The target is the putative cytosolic iron-sulfur protein assembly protein CIAO1-like protein from Smittium culicis.

Target sequence: MCKLTEIQVLTGHEGQVWKVRWNPAGDRLLSCSGDKSIRLWAPLNPSILKQIHSPPSRKDSGWTCLFNLDNAHKRAVRHVCFEPTSGQVFASASFDGTCAIWDQNYSKGS

Starting antibody Fv: VH: QVQLQESGPGLVAPSQSLSITCTVSGFSLTSYNVNWVRQPPGKGLEWLGMILYDGYAGYNSALKSRLSISKDNSKSQVFLKMNSLHTDDTARYYCARSEELSMDYWGQGTTLTVSS VL: DIVLTQSPASLSASVGETVTITCRASGNINKYLAWYQQKQGKSPQLLVYYASRLADGVPSRFSGSGSGTQYSLKINSLQPDDFGSYYCQHEKSLPLTFGGGTKLEIK

Structure prediction before any mutation:
Amino acid sequence: MCKLTEIQVLTGHEGQVWKVRWNPAGDRLLSCSGDKSIRLWAPLNPSILKQIHSPPSRKDSGWTCLFNLDNAHKRAVRHVCFEPTSGQVFASASFDGTCAIWDQNYSKGS
Amino acid sequence: QVQLQESGPGLVAPSQSLSITCTVSGFSLTSYNVNWVRQPPGKGLEWLGMILYDGYAGYNSALKSRLSISKDNSKSQVFLKMNSLHTDDTARYYCARSEELSMDYWGQGTTLTVSS
Amino acid sequence: DIVLTQSPASLSASVGETVTITCRASGNINKYLAWYQQKQGKSPQLLVYYASRLADGVPSRFSGSGSGTQYSLKINSLQPDDFGSYYCQHEKSLPLTFGGGTKLEIK
């Protein structure tokens, strides 16, 4: 059996988390939930990505919620995915019968 | 030696736009995040936003429609832009470095007065 | 957004006394909390991060503690140079927010 170590628990959703998805670069994580929200998670400095096999020295630090779209849909959000090339755009799907497309902005803000 | 220095216009009329530049030295903008924080006279600190090492910008929820943060890594400069100024925007504006989310080095701040 | 409530809003104490300032969060911030000192007319300075870790150069008479929603900054053996304002700031998620501040006056 290979060795598994829990690195971090990402808390904040107030309902079932239905899906998680990595962006193409692996430096962003999307989550969607029955709480009607979408959250984006990311490491806050480049050393977190480079030191994945290093002993942990900053416990409970690493990945942080960069935004919470807490009214992204009128009902549970069941799926999210990034655009597969750049990861600049992502889509969501909900029990409200709609899909939404969301744009992420770098350098200039949203 | 880590340093941050803000520069801005000082006095601006209501409804105009603010641009403040934070010039940094002693560290790379590709390794650290930079925050913008303001302080109205006699009042507390208010976080405005930040730009991450990789270019992602996040903003104060109440102000995000008026704010834009960008940077030029090669010039070691971070830019704060704020539109539609009110007299309530009168404050001292700071930029501050963070490795993650705690701000370990601060500039001296620059005062903005919004007045007719 | 996470709201931070500091108490007291102001405090007077004598040199040599020990004081405690508190910060209450509107939700669990998992020790993701920083403390800052701001002397009159100066920029804020980081004292504590991750609830209890002292920033470089901060005297050991400062200490932070807490978990969940309740956090404290303790200053042992107050010095004349410790007067000023103190702010907590959470590090849990964006957006970041500050507490309202505590003004410490030395008698």

Every structure and every shift in binding here is a computed prediction, unconfirmed by measurement.

## Variant 1: H:Glu100 and L:Ala55

We begin with asparagine in place of H:Glu100 and glutamate in place of L:Ala55. H: and L: mark the antibody's heavy and light chains, each numbered sequentially; target residues have no prefix. H:Glu100, in CDR-H3, rests on Leu44, hydrogen-bonds to Asn45 and forms a salt bridge with Arg58. L:Ala55, in CDR-L2, makes no lasting contact.

When we examine binding, the predicted result is a gain, so this variant becomes the running best. H:Asn100 stays on Leu44 and bonds to the Lys59 backbone, while L:Glu55 takes over Arg58. H:Tyr53 and H:Glu99 also gain hydrogen bonds. Moving the negative charge may let CDR-H3 settle better, though we can't credit either change alone.

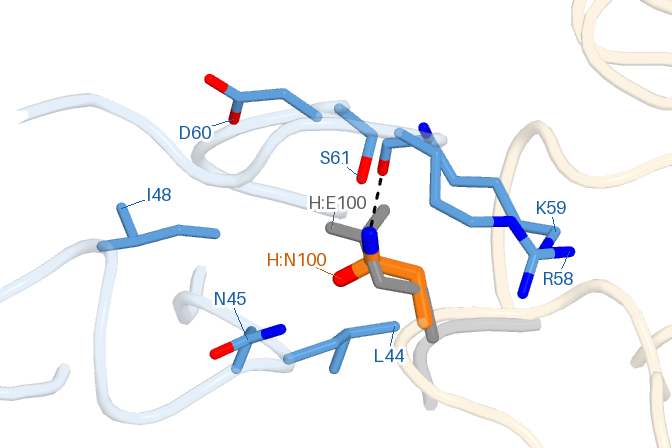
Asparagine (orange) in place of H:Glu100 (gray), with target residues including Leu44, Asn45, Arg58 and Lys59 in blue. Only one of the repeated predictions is pictured each time, with dashes for its possible hydrogen bonds; the text goes by what most predictions agree on, which may be fewer bonds.

## Variant 2: H:Gly55, L:Tyr49 and L:Lys92

Now take serine in place of H:Gly55, tryptophan in place of L:Tyr49 and asparagine in place of L:Lys92. The CDR-H2 glycine shares a backbone hydrogen bond with Ser107, the framework tyrosine lies against Arg58 and Lys59, and the CDR-L3 lysine bonds to Thr11.

Next to the running best, this variant is predicted to bind worse. The serine and tryptophan preserve the old contacts, but L:Asn92 loses Thr11, perhaps because it is too short.

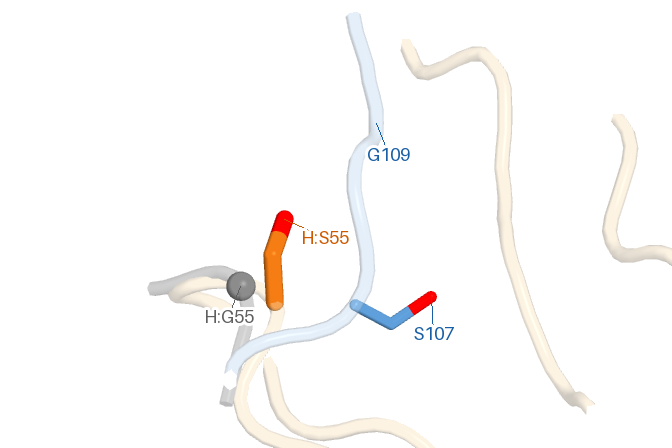
Serine in place of H:Gly55, near Ser107 and Gly109.

## Variant 3: H:Tyr53

Next comes asparagine in place of H:Tyr53. This CDR-H2 tyrosine lies across Leu44, Asn45 and Pro46 and hydrogen-bonds to the Pro43 backbone.

For this change, computed binding is far lower. Of that stretch, asparagine touches only Pro46, and despite new contacts elsewhere, the bonds from H:Asn33 to Leu44 and from L:Lys92 to Thr11 disappear. A small amide probably cannot cover the surface that the ring does.

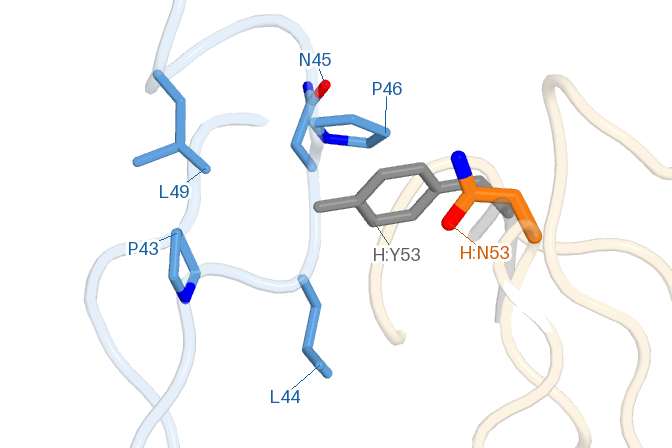
Asparagine in place of H:Tyr53, beside Pro43 through Pro46.

## Variant 4: H:Ser31

In CDR-H1, we have lysine in place of H:Ser31, which just grazes Pro46.

Here's what that does: it leaves predicted affinity about the same, and we keep the serine. Lysine only brushes Asn45 and Pro46, so its charge apparently finds no partner. H:Tyr53 and H:Glu99 lose their hydrogen bonds at little evident cost.

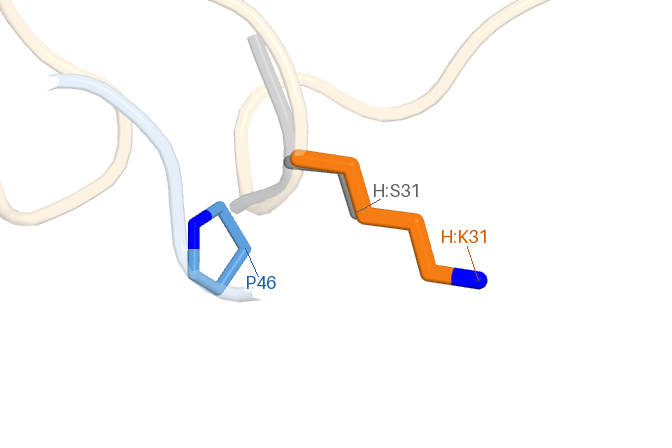
Lysine in place of H:Ser31, near Pro46.

## Variant 5: H:Ser31, H:Asn33 and L:Ser93

Consider leucine in place of H:Ser31, glycine in place of H:Asn33 and phenylalanine in place of L:Ser93. H:Ser31 skims Pro46, its CDR-H1 neighbour H:Asn33 bonds to the Leu44 backbone, and L:Ser93, in CDR-L3, sits against Cys65.

Once these changes are made, the modelled interaction is undermined. Leucine meets Pro46 and phenylalanine stays on Cys65, but glycine has no side chain to bond with Leu44. That loss may contribute, along with contacts lost in CDR-H2.

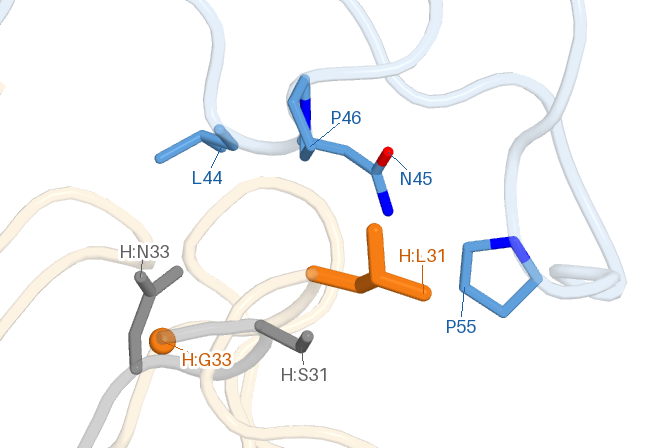
Leucine in place of H:Ser31 and glycine in place of H:Asn33, near Leu44, Asn45 and Pro46.

## Variant 6: H:Thr30, L:Asn30 and L:Arg53

Here we have tyrosine in place of H:Thr30, glutamate in place of L:Asn30 and serine in place of L:Arg53. The old residues, in CDR-H1, CDR-L1 and CDR-L2, hardly reach Pro46, Thr11 and Lys59, respectively.

If we apply these changes, binding is expected to go up, and all three enter the running best. H:Tyr30 remains peripheral, but L:Glu30 fits against Thr11 with a hydrogen bond, and L:Ser53 bonds to Arg58. These gains plausibly outweigh H:Asn100 losing its Lys59 bond. Removing an arginine near the positive Arg58 and Lys59 may also ease repulsion.

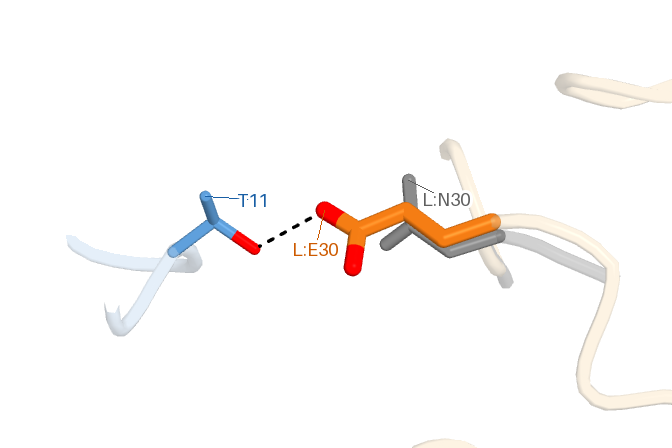
Glutamate in place of L:Asn30, beside Thr11.

## Variant 7: H:Ser31

On this new background, we revisit lysine in place of H:Ser31, still at the fringe of Pro46.

Examine binding, and the prediction is rough parity with the running best, so serine stays. Lysine again scarcely meets Pro46, suggesting that this position contributes little.

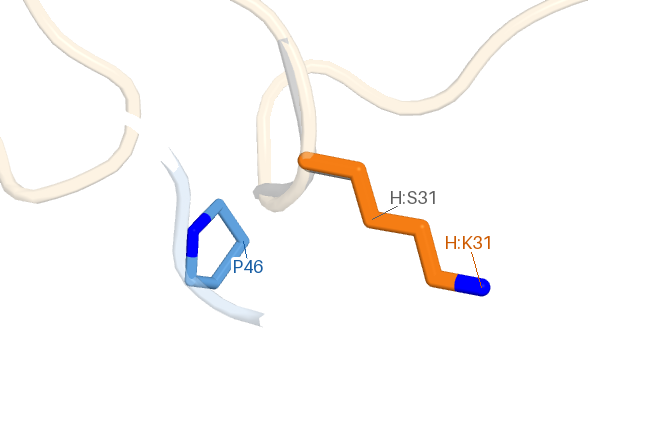
Lysine in place of H:Ser31, with Pro46.

## Variant 8: H:Tyr56

Now look at phenylalanine in place of H:Tyr56, a CDR-H2 residue nestled against Leu66 and Tyr106.

Compared with the running best, this variant binds worse in the prediction. The ring keeps Leu66 but loses Tyr106. Only a hydroxyl has been removed, so that group may help seat the ring, although the contacts don't show how.

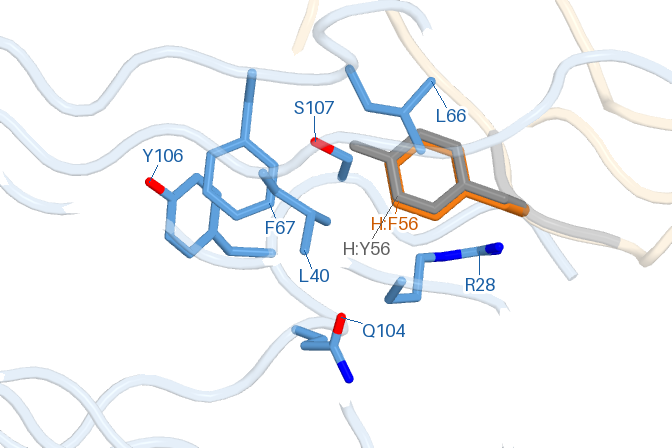
Phenylalanine in place of H:Tyr56, near Arg28, Leu66 and Tyr106.

## Variant 9: H:Tyr53

This variant has serine in place of H:Tyr53, whose ring spans Leu44, Asn45 and Pro46.

For serine, predicted binding is much lower. Like asparagine, it retains only Pro46, which again points to a need for broad coverage of this stretch.

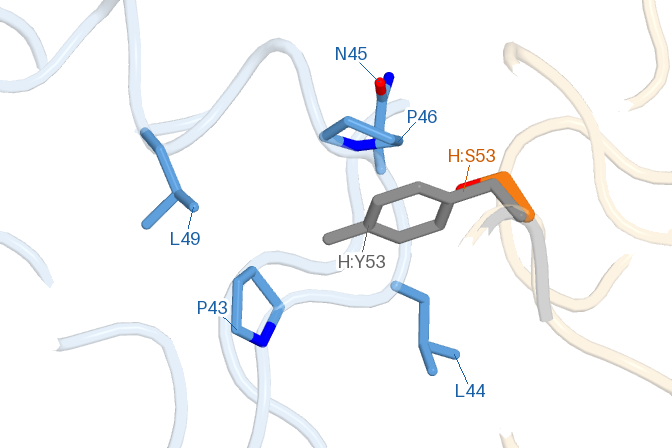
Serine in place of H:Tyr53, beside Pro43 through Pro46.

## Variant 10: H:Tyr56, H:Leu101 and L:Tyr32

Phenylalanine in place of H:Tyr56 now comes with serine in place of H:Leu101 and arginine in place of L:Tyr32. H:Tyr56 contacts Leu66 and Tyr106, the CDR-H3 leucine presses on Leu44, and the CDR-L1 tyrosine meets Ser61.

Here's what they do: they sharply lower predicted affinity. Phenylalanine keeps both partners this time, and arginine bonds to the backbones of Ser61 and Trp63. But serine nearly lets go of Leu44, and H:Asn100 loses a bond to Asp60. Lost hydrophobic packing may add to the cost of the missing hydroxyl.

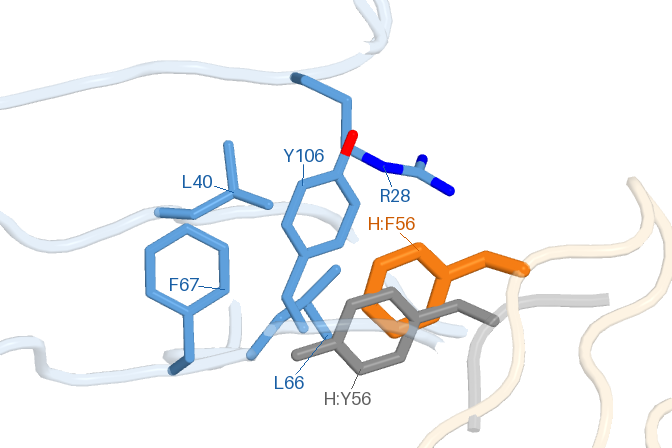
Phenylalanine in place of H:Tyr56, with Leu66, Phe67 and Tyr106.

## Variant 11: H:Gly55 and L:Lys92

Take aspartate in place of H:Gly55, now only grazing Tyr106 and Ser107, and serine in place of L:Lys92, which bonds to Thr11.

Once both are made, the computed interaction is greatly weakened. Aspartate gains no firm contact, and serine loses Thr11. As in variant 2, these positions change together, so the cause could be the lysine's lost reach, the glycine's lost flexibility, or both.

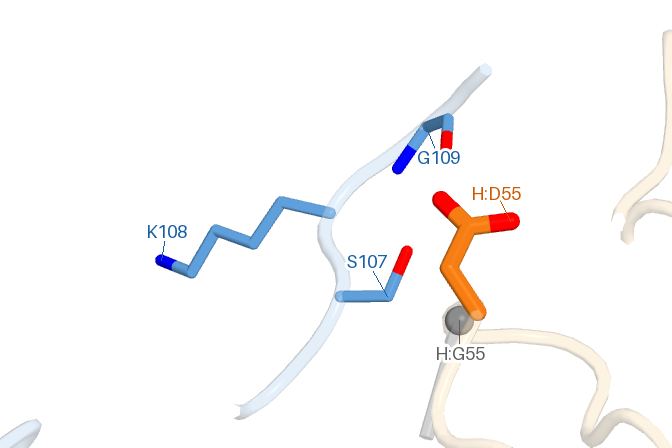
Aspartate in place of H:Gly55, near Ser107, Lys108 and Gly109.

## Variant 12: H:Tyr56

What about asparagine in place of H:Tyr56, the ring against Leu66 and Tyr106?

If we apply it, binding is expected to go down steeply. No reliable bound arrangement emerges, so we have no new contacts to inspect. Presumably a short polar side chain is a poor match for this hydrophobic patch.

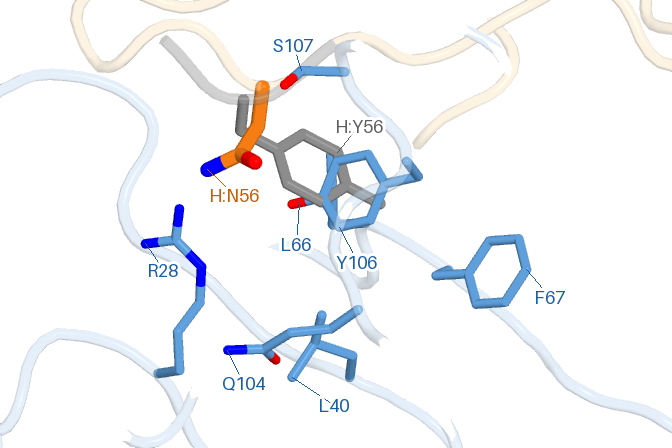
Asparagine in place of H:Tyr56, with Leu66 and Tyr106 among the target residues drawn.

## Variant 13: H:Tyr30, H:Asp54 and L:Tyr50

Next are isoleucine in place of H:Tyr30, asparagine in place of H:Asp54 and asparagine in place of L:Tyr50. H:Tyr30 brushes Pro46. H:Asp54, in CDR-H2, forms a salt bridge with Arg28 while sitting near the like-charged Asp27. L:Tyr50, in CDR-L2, leans on Arg58.

Turning to binding, the predicted result is a large loss relative to the running best. The complex is too uncertain to read, but giving up both a salt bridge and an aromatic contact is a plausible cause.

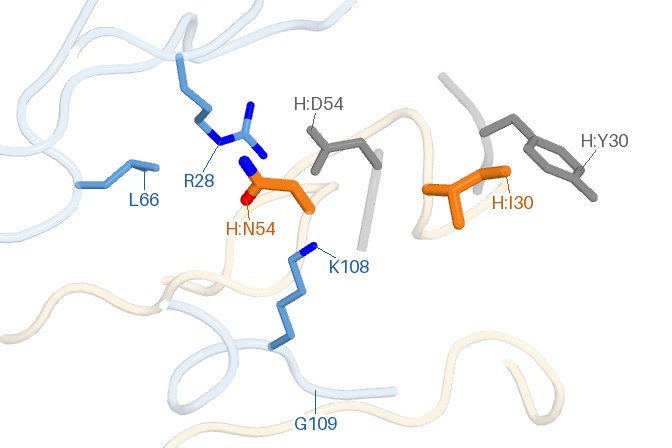
Asparagine in place of H:Asp54 and isoleucine in place of H:Tyr30, with Arg28, Leu66 and Lys108.

## Variant 14: H:Ser98

In CDR-H3, we have alanine in place of H:Ser98, which has no persistent contact with the target.

Next to the running best, this variant is predicted to bind better, and we carry it forward. Alanine makes no steady contact either, so the contacts don't explain the gain. An effect on the loop's shape is one possibility.

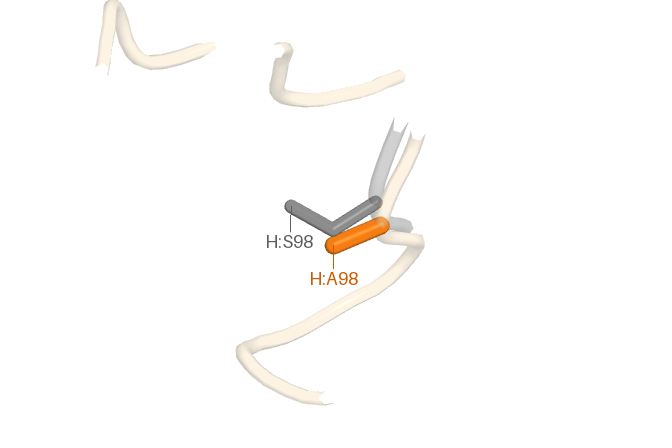
Alanine in place of H:Ser98, with no target residue close enough to draw.

## Variant 15: H:Asn33, H:Tyr56 and L:Tyr50

Now come isoleucine in place of H:Asn33, isoleucine in place of H:Tyr56 and tryptophan in place of L:Tyr50. In the running best, H:Asn33 bonds to the Leu44 backbone, H:Tyr56 covers Leu66, and L:Tyr50 lies along Lys59 and Asp60.

For this combination, modelled binding is far lower. The antibody shifts on the target: H:Ile33 touches Leu44 without the hydrogen bond, H:Ile56 trades Leu66 for Tyr106, and L:Trp50 trades Asp60 for Ser61. H:Asn100 loses Asn45 and Asp60 too. Together, the new shapes seem to disturb the wider fit.

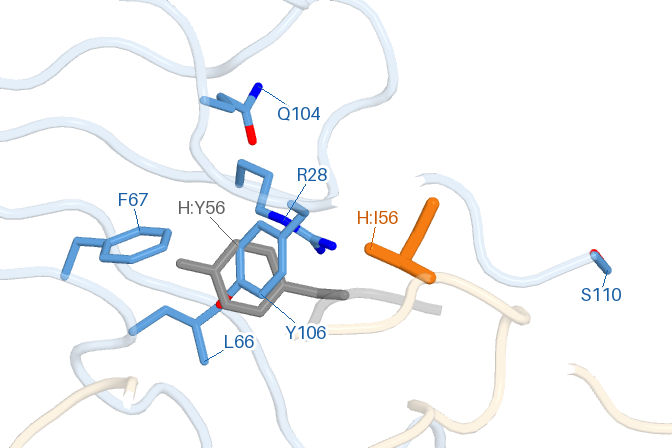
Isoleucine in place of H:Tyr56, near Leu66, Gln104 and Tyr106.

## Variant 16: H:Tyr53, H:Glu99 and L:Tyr50

Consider leucine in place of H:Tyr53, aspartate in place of H:Glu99 and asparagine in place of L:Tyr50. H:Tyr53 engages Pro43 through Pro46, the CDR-H3 glutamate forms a salt bridge with Arg58, and L:Tyr50 contacts Lys59 and Asp60.

Here's what this does to the binder: it greatly lowers expected affinity. The antibody cannot be placed with confidence. Losing the H:Tyr53 ring is a likely contributor, given the single changes there, though the shorter acid and the other lost ring may matter too.

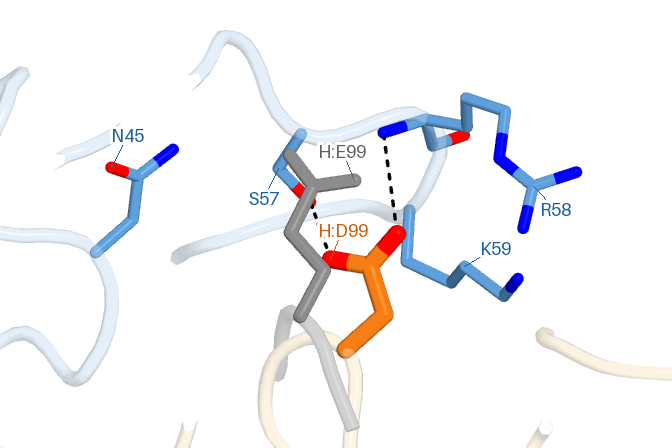
Aspartate in place of H:Glu99, with Asn45, Arg58 and Lys59.

## Variant 17: H:Tyr53

Here is valine in place of H:Tyr53, which bonds to the Pro43 backbone and covers Leu44 through Pro46.

Once this change is made, the predicted interaction is severely undermined. Valine reaches only Pro46, just as asparagine and serine do. Being hydrophobic is apparently not enough without the tyrosine's reach.

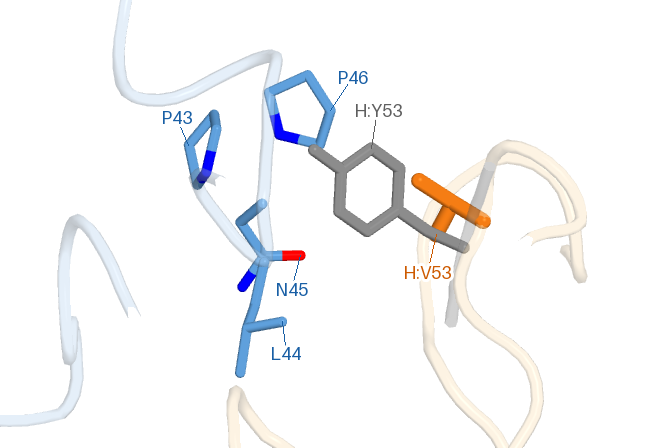
Valine in place of H:Tyr53, beside Pro43 through Pro46.

## What this target wants

The overall best is variant 14, predicted to bind far better than the start, with a confidently modelled interface. It carries H:Tyr30, H:Ala98, H:Asn100, L:Glu30, L:Ser53 and L:Glu55.

Final sequence: VH: QVQLQESGPGLVAPSQSLSITCTVSGFSLYSYNVNWVRQPPGKGLEWLGMILYDGYAGYNSALKSRLSISKDNSKSQVFLKMNSLHTDDTARYYCARAENLSMDYWGQGTTLTVSS VL: DIVLTQSPASLSASVGETVTITCRASGNIEKYLAWYQQKQGKSPQLLVYYASSLEDGVPSRFSGSGSGTQYSLKINSLQPDDFGSYYCQHEKSLPLTFGGGTKLEIK

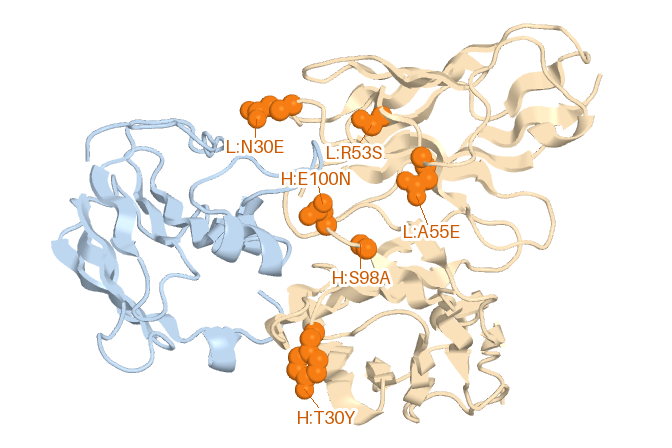
The final complex, with the target pale blue, the binder pale orange and side chains that differ from the start as orange spheres.

The predictions most clearly favor keeping the CDR-H2 tyrosines, H:Tyr53 across Pro43 through Pro46 and H:Tyr56 on Leu66. Around them, the favored design puts leucine against leucine, with H:Leu101 on Leu44 and both H:Leu52 and L:Leu94 on Leu66, while H:Asn33 bonds to the Leu44 backbone.

Along Arg58 through Ser61, the predictions favor a mixed surface: a neutral amide at H:Asn100, acids at H:Glu99 and L:Glu55, a small polar L:Ser53 and a ring at L:Tyr50. Elsewhere, the acidic H:Asp54 pairs with Arg28, and the long polar side chains of L:Glu30 and L:Lys92 reach Thr11. These preferences come from combined changes, so each is less certain. Alanine at H:98 is favored on its own, without any steady target contact.

What the predictions advise against is shrinking either CDR-H2 tyrosine, even by a hydroxyl at H:Tyr56, and, more tentatively, giving up the side chains that hold Leu44, Arg28 and Thr11.